# Fitting a nanobody to a bacterial transcriptional regulator

The target is a bacterial transcriptional regulator, possibly a single domain of the full protein. The site is a mostly helical surface with a short stretch of loop, and it mixes aromatic, aliphatic and charged side chains.

Target sequence: MANEICPVRDVIARISDKWSILSIYALGAYGKLRFSELIHKIDGISHRMLTVTLRNLEGDGYIKRTVYAEVPPRVDYELTELGRSLMQELSGIIGWAEKNGKEILAFRNKK

The binder is a 118-residue nanobody, starting from this sequence: QVQLVESGGGLVQAGGSLRLSCAASGSDFRLLVMGWYRQAPGKQRDFLAVILFFGNAEYADSVKGRFTISRDNAKNTAYLQMNSLKVEDTAVYYCAAKPFVNLEVIYWGQGTQVTVSS

Structure prediction before any mutation:
């Protein structure tokens, strides 16, 4: 970590976990969602993990959080344009992996 | 749990077309990666096509240009349009679904027979 941050490595590292990927995909698929709706879309995520995930995604500009004046206050999350761009790239990689996965595993298992 | 029901298989002349349908139930369809595979007698089950929610699709080289995968999220249904069919396309065709939350899990339909006669 010297005195430098590699932007490419840092950007990839911060979105490479399954919770970030699943959150981006759920918001891309459904648009605006409340925290409780995201919990239901992302099987197995805890409230704490979703809180941390959403904070990190918001901090990097992939999602935006909107607070509506209601009782109790409504909070919605949605992808930004940057977040939608990221989601498109992730979807491409997943599709590529589905196409090529058998070949990759076969190569890995060669001796 | 996800249940998949294929339909649209049958007998068709070489050069003809068929459209397969796969109705999904029991899960949030928008969070499913949908795919089509086929298995000819004595062969392994082969990947044909996959489609994600936003319509991006990937195809096996052997069917690219002839087959088109699509999805209708309102009807919880995925489709495989098969054109310019050849005798070697004869196989049992399977719909597959993978929950995006766990792509190691795969749900299969029962399969539908496609027979292409010369």
């Amino acid at each position: 970590m010297a005195n430098e941050i590699c932007p490419v490595r840092d950007v990839i590292a911060r979105i490479s976990d399954k919770w970030s990927i699943l959150s981006i995909y759920a918001l891309g698929a459904y648009g605006k969602l409340r925290f409780s709706e995201l919990i239901h879309k992302i099987d197995g995520i805890s409230h704490r993990m979703l809180t941390v995930t959403l904070r990190n995604l918001e901090g990097d500009g992939y999602i935006k959080r909107t607070v509506y004046a209601e009782v109790p206050p409504r909070v919605d999350y949605e992808l930004t344009e940057l977040g939608r761009s990221l989601m498109q790239e992730l979807s491409g990689i997943i599709g590529w992996a589905e196409k090529n996965g058998k070949e990759i595993l076969a190569f890995r298992n060669k001796k | 749990q996800v249940q998949l029901v294929e339909s649209g298989g049958g007998l068709v002349q070489a050069g003809g077309s068929l459209r397969l349908s796969c109705a999904a139930s029991g899960s949030d369809f928008r969070l499913l990666v949908m795919g089509w595979y086929r298995q000819a007698p004595g062969k392994q089950r082969d990947f044909l096509a996959v489609i994600l929610f936003f319509g991006n699709a990937e195809y096996a080289d052997s069917v690219k240009g002839r087959f088109t995968i699509s999805r209708d999220n309102a009807k919880n249904t995925a489709y495989l349009q098969m054109n310019s069919l050849k005798v070697e396309d004869t196989a049992v065709y399977y719909c597959a679904a993978k929950p995006f939350v766990n792509l190691e899990v795969i749900y299969w339909g029962q399969g539908t027979q496609v027979t292409v006669s010369s």

Every structure and every effect on binding described here is computed, not measured. Residues are numbered sequentially along each chain, not by an antibody scheme, and CDR1, CDR2 and CDR3 are the nanobody's variable loops. In each trial, a script mutates the best design so far, the incumbent, which is replaced only when a variant does better.

## Large side chains in the variable loops

Trial 1 makes R30F+F100W, and the model suggests that the pair leaves affinity lower than before. CDR1 trades a positive charge for an aromatic ring, and CDR3 gets a larger ring than it had. Neither the start nor the variant can be placed reliably on the target, so contacts cannot explain the result. The start remains the incumbent.

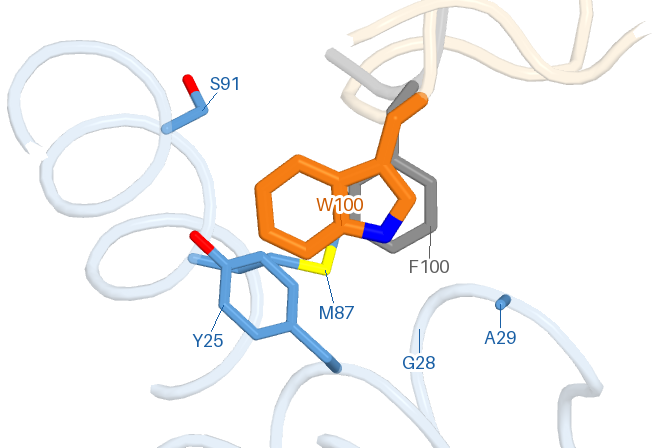
F100W near target Y25, G28, A29, M87 and S91, with the old binder laid onto the new pose, the old side chain in gray, the new one in orange and target residues in blue. Here and below, any dashes link polar atoms that lie close in one sampled model; the description keeps to bonds found in a majority of the models.

Trial 2 brings D28E+L52A, and predicted affinity goes down. An acidic side chain in CDR1 grows by one carbon, while a CDR2 leucine shrinks to a methyl group. Again there is no trustworthy complex to inspect, and both mutations are dropped.

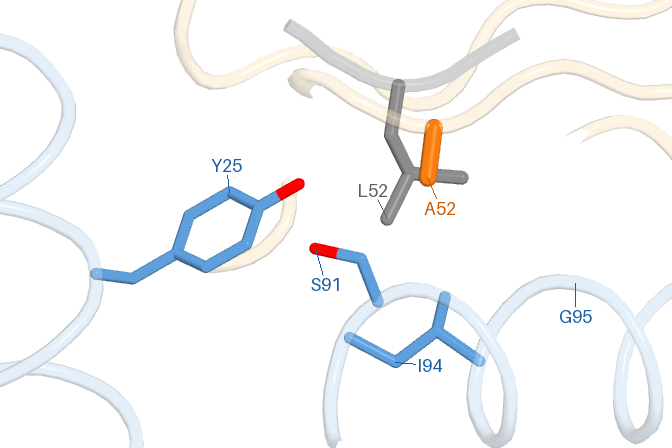
L52A beside target Y25, S91, I94 and G95.

Under F54M+V101T in trial 3, computed affinity goes up. The nanobody now has a well-defined position. Its M54, in CDR2, rests against target M87 and Q88, while T101, in CDR3, only grazes target K18, L22, K41, I42 and D43. Flexible methionine may fit the helical surface better than a rigid ring, and threonine may suit its charged surroundings, but neither can take the credit alone. Both join the incumbent.

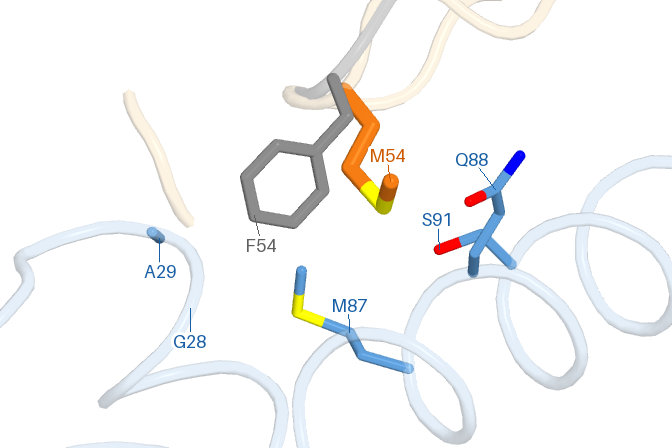
F54M among target G28, A29, M87, Q88 and S91.

## CDR3 and the target's E98

Trial 4 is K98R, and once it is in the sequence, affinity is expected to be higher. Both the old lysine and the new arginine lie against target E98 and form a salt bridge with it, so no new partner explains the gain. Arginine's longer reach and flat guanidinium group may simply meet the carboxylate with better geometry. R98 is carried forward.

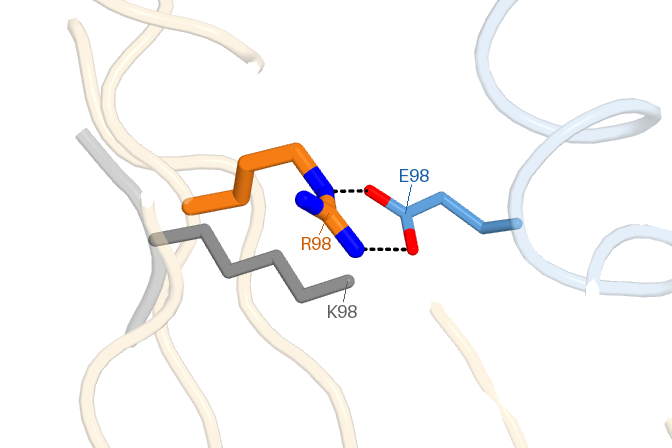
K98R opposite target E98.

Trial 5 restores two starting residues with R98K+T101V, which the model suggests leaves affinity lower. Binder K98 keeps the salt bridge. V101 touches target L22, I42 and D43, but cannot make the hydrogen bond that the incumbent's threonine gives to D43. Binder V33 also loses contact with target E98. Undoing the arginine could by itself account for the decline, so the valine's share is unclear. The incumbent stands.

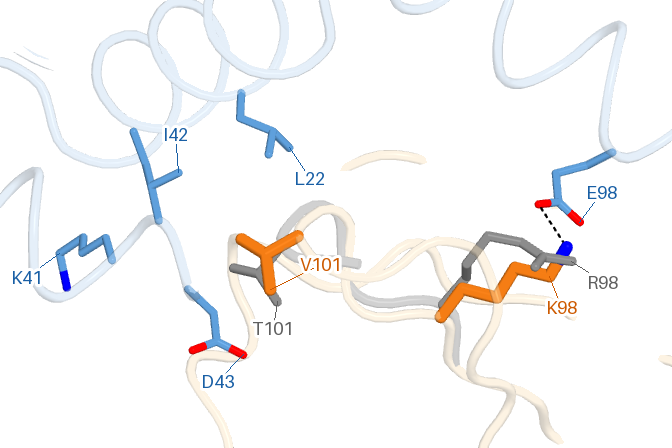
T101V and R98K with target L22, K41, I42, D43 and E98.

## Charged pairs across the interface

In trial 6, predicted affinity for the D28N variant stays about the same. Binder D28 leans on target Y30 and forms a salt bridge with target K41, whereas neutral asparagine makes just a hydrogen bond to that lysine. Meanwhile, target E98 gains a hydrogen bond from binder Y37 and loses its contact with binder V33. The charge at position 28 seems dispensable, but with no gain the incumbent keeps D28.

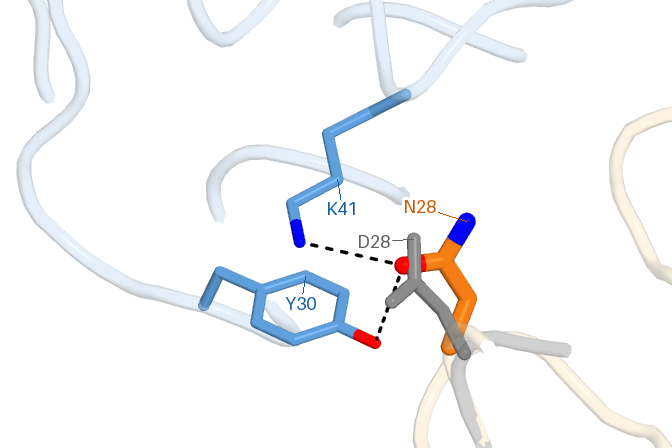
D28N next to target Y30 and K41.

Under R98H in trial 7, modelled affinity falls sharply. The arginine was salt-bridged to target E98, and with histidine the whole binder loses its well-defined position. Histidine is shorter than lysine or arginine and mostly uncharged at neutral pH, so the likely requirement here is a positive charge on a long arm. R98 stays.

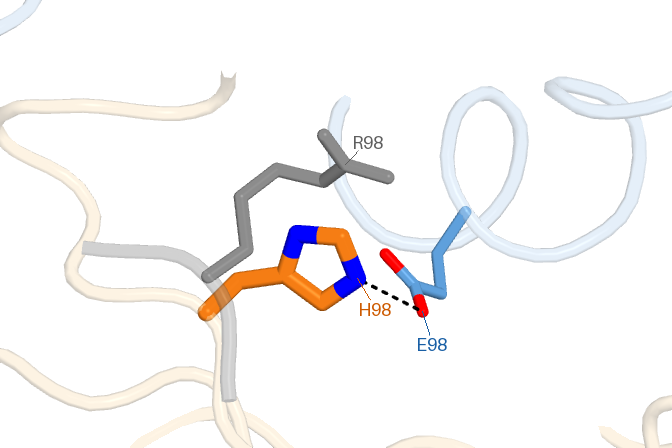
R98H with target E98.

## CDR2 along the target's helix

Trial 8 pairs L52N+Y59D, and with both in the sequence, affinity is expected to be lower. Binder L52 nestles against target Y25, S91 and I94, and asparagine exchanges that packing for a hydrogen bond to S91. Position 59 bonds to target K99 through its backbone, an interaction that survives the new side chain. Binder V33 again parts from target E98.

A polar amide is plausibly a poor match for this largely hydrophobic patch, though the two mutations are not tested separately. Neither is kept.

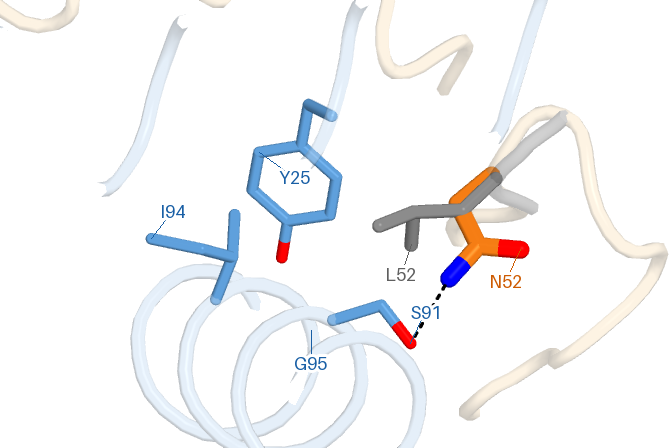
L52N facing target Y25, S91, I94 and G95.

## CDR3 and the target's loop

For trial 9, the model suggests that T101G leaves affinity lower than before. The binder's threonine sits against target D43 and hydrogen-bonds to it, while glycine only brushes target K18 and L22. Removing the side chain probably costs a hold on the target's loop, and it may also make CDR3 floppier. The incumbent retains T101.

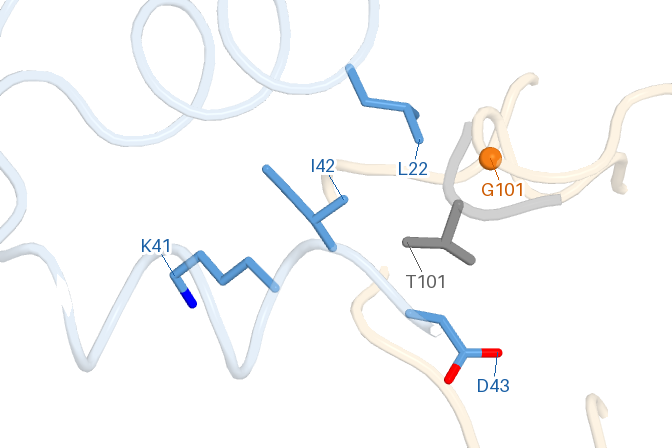
T101G near target L22, K41, I42 and D43.

Trial 10 makes F100G+V105T, and predicted affinity rises by a wide margin. Binder F100 was pressed against target L22, Y25 and I94, whereas glycine hardly reaches the surface. Binder L52 also loses touch with target Y25. New hydrogen bonds appear, however: the backbone of binder L31 bonds to target Y25, T101 pairs backbone to backbone with target D43, and binder N102 bonds to D43 as well. Position 105 has no lasting target contact before or after.

One reading is that the phenyl ring, for all its packing, kept CDR1 and CDR3 from settling, and that glycine gives them room and flexibility. An indirect contribution from V105T cannot be excluded. Both enter the incumbent.

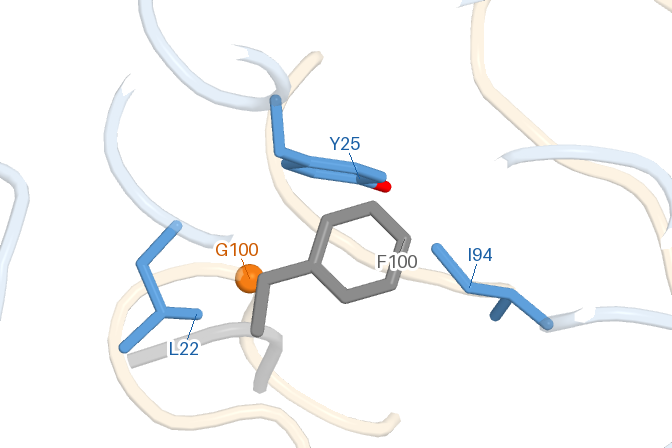
F100G alongside target L22, Y25 and I94.

## CDR1 and the target's tyrosines

Under L32F+V33T in trial 11, computed affinity goes down. Binder L32 only skims target Y25, and the bulkier phenylalanine finds no stable contact. V33 touches both Y25 and E98 on the target, but threonine keeps only E98. Binder R30 gains contact with target A29, yet L31 loses its backbone bond to target Y25 and its packing against target K41, and binder V50 leaves target G95. The pair appears to disturb the fit around Y25, and it is discarded.

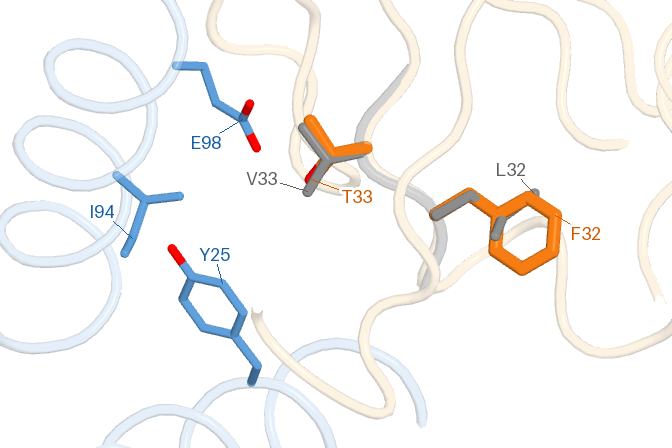
V33T and L32F with target Y25, I94 and E98.

Trial 12 is R30K+R98G, and once these are in place, affinity is expected to be far lower. In the incumbent, R30 hydrogen-bonds to the backbone of target A29 and lies against target Y30, while R98 pairs with target E98. The variant has no dependable binding position. Losing the salt bridge is a likely cause, given the result for R98H, though R30K may add to the damage. Both arginines stay.

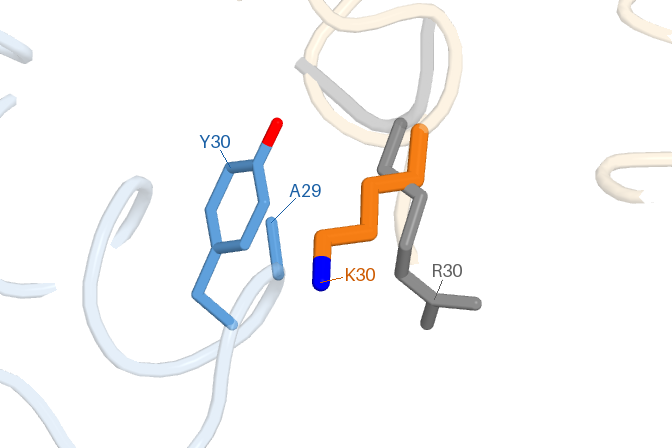
R30K near target A29 and Y30, with the variant laid onto the earlier design's pose.

In trial 13, the model suggests that L31A+T101V leaves affinity roughly where it was. Binder A31 preserves the backbone bond to target Y25 and the contact with Y30, but sheds leucine's packing against target Y25 and K41. V101 gives up the hydrogen bonds to target D43 and rests against target A26 and K41. A salt bridge between binder D46 and target K102 also disappears.

The contacts do not readily explain why these losses cost so little, and they caution against treating the bonds from T101 to target D43 as essential. The incumbent is unchanged.

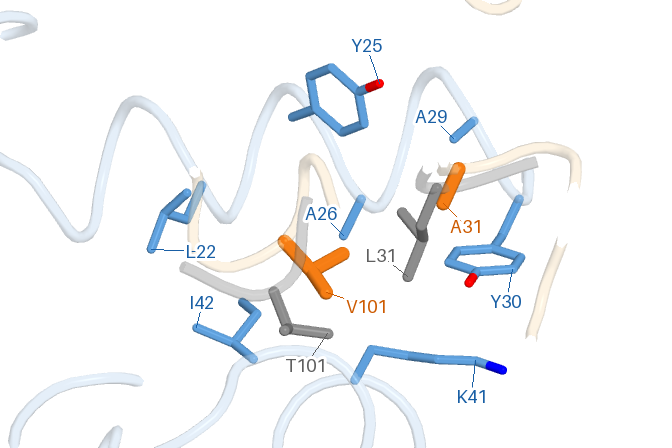
T101V and L31A among target L22, Y25, A26, A29, Y30, K41 and I42.

Trial 14 introduces F29W+L32M, and predicted affinity goes up. Where leucine only skimmed target Y25, M32 packs against both Y25 and target I94 and makes a backbone hydrogen bond to the tyrosine. Position 29 goes from no lasting contact to a faint touch on target Y30. Nearby, binder R30 gains backbone bonds to target Y25 and Y30 and packing against A29, while binder D28 loses its interactions with target Y30 and K41.

Unbranched methionine may reach a surface that leucine and phenylalanine fit poorly, although W29 could also help reshape the loop. Both are carried forward.

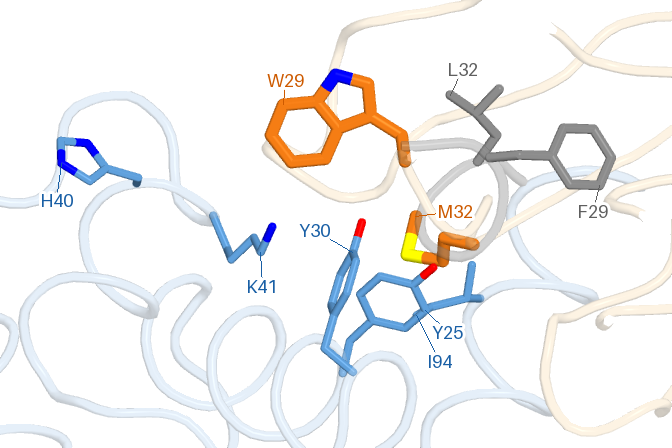
L32M and F29W with target Y25, Y30, H40, K41 and I94.

## The loops surrounding the target's Y25

Under M32L+T101G in trial 15, modelled affinity drops steeply. The incumbent's M32 engages target Y25 and I94, and its T101 engages target K41 and D43. With both replaced, the binder can no longer be placed reliably. Weakening two separate footholds would fit trials 9 and 14, but their shares of the loss are unknown. The variant is set aside.

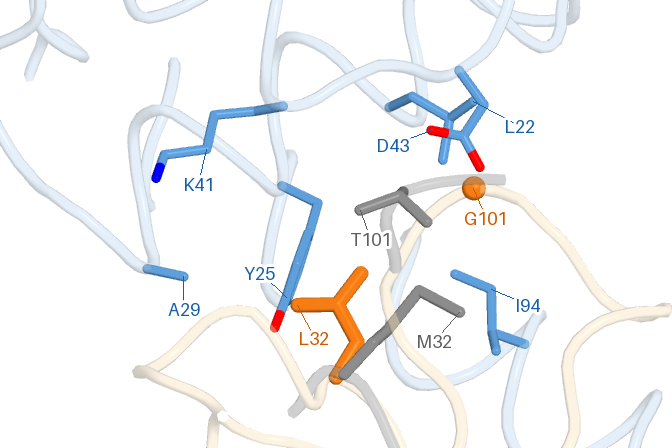
M32L and T101G near target L22, Y25, A29, K41, D43 and I94, with the variant laid onto the earlier design's pose.

Trial 16 makes F53Y+R98H, and with these in the sequence, affinity is expected to be much lower. Binder F53 lies against target Y25 and A29, and R98 bridges to target E98, but the variant's position is too uncertain to yield contacts. R98H alone had a similarly severe effect, so this says little about the added hydroxyl at position 53. The incumbent holds.

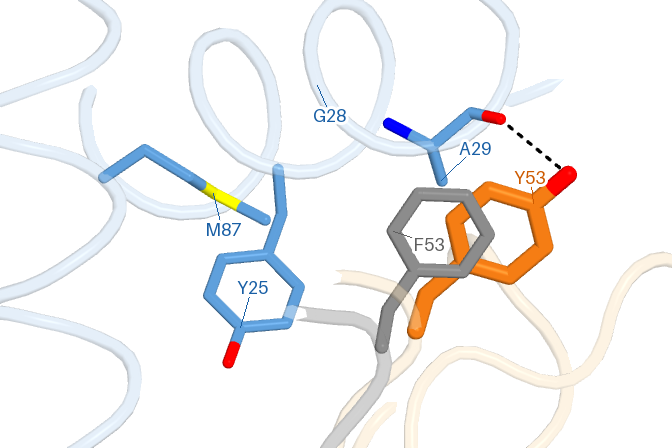
F53Y beside target Y25, G28, A29 and M87.

## The whole interface

The best design is the one from trial 14, carrying F29W+L32M+F54M+K98R+F100G+V101T+V105T. Its predicted affinity is far higher than that of the start, and its interface is modelled with confidence.

Final sequence: QVQLVESGGGLVQAGGSLRLSCAASGSDWRLMVMGWYRQAPGKQRDFLAVILFMGNAEYADSVKGRFTISRDNAKNTAYLQMNSLKVEDTAVYYCAARPGTNLETIYWGQGTQVTVSS

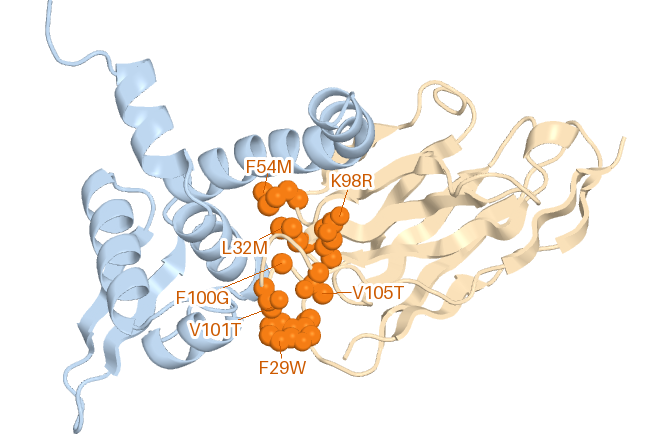
The whole final complex, with the target in pale blue, the binder in pale orange and the side chains that differ from the start as orange spheres.

The clearest preference in the predictions is for a long, positive side chain at binder position 98, facing target E98. Arginine does better than lysine, and every variant with histidine or glycine there fares much worse.

The predictions also favor hydrophobic cover for the target's helices: binder M32 on target Y25 and I94, L52 on S91 and I94, F53 on Y25 and A29, and M54 on M87, Q88 and S91. The evidence for these comes from paired mutations, so each is less certain. Around them, the backbone of binder residues 30 to 32 hydrogen-bonds to target Y25. The untested framework contributes too, with F47 against target E98 and K99, D61 salt-bridged to K99, and Q44 bonded to target K102.

Near the target's loop, the favored CDR3 has glycine at 100, which arrived together with T105, followed by the small polar T101 and N102, both bonded to target D43. Valine at 101 is tolerated alongside L31A, but glycine there is disfavored. The predictions likewise suggest avoiding a large ring at 32 or 100 and a small or polar residue at 52, although those were only tested in combination with other mutations.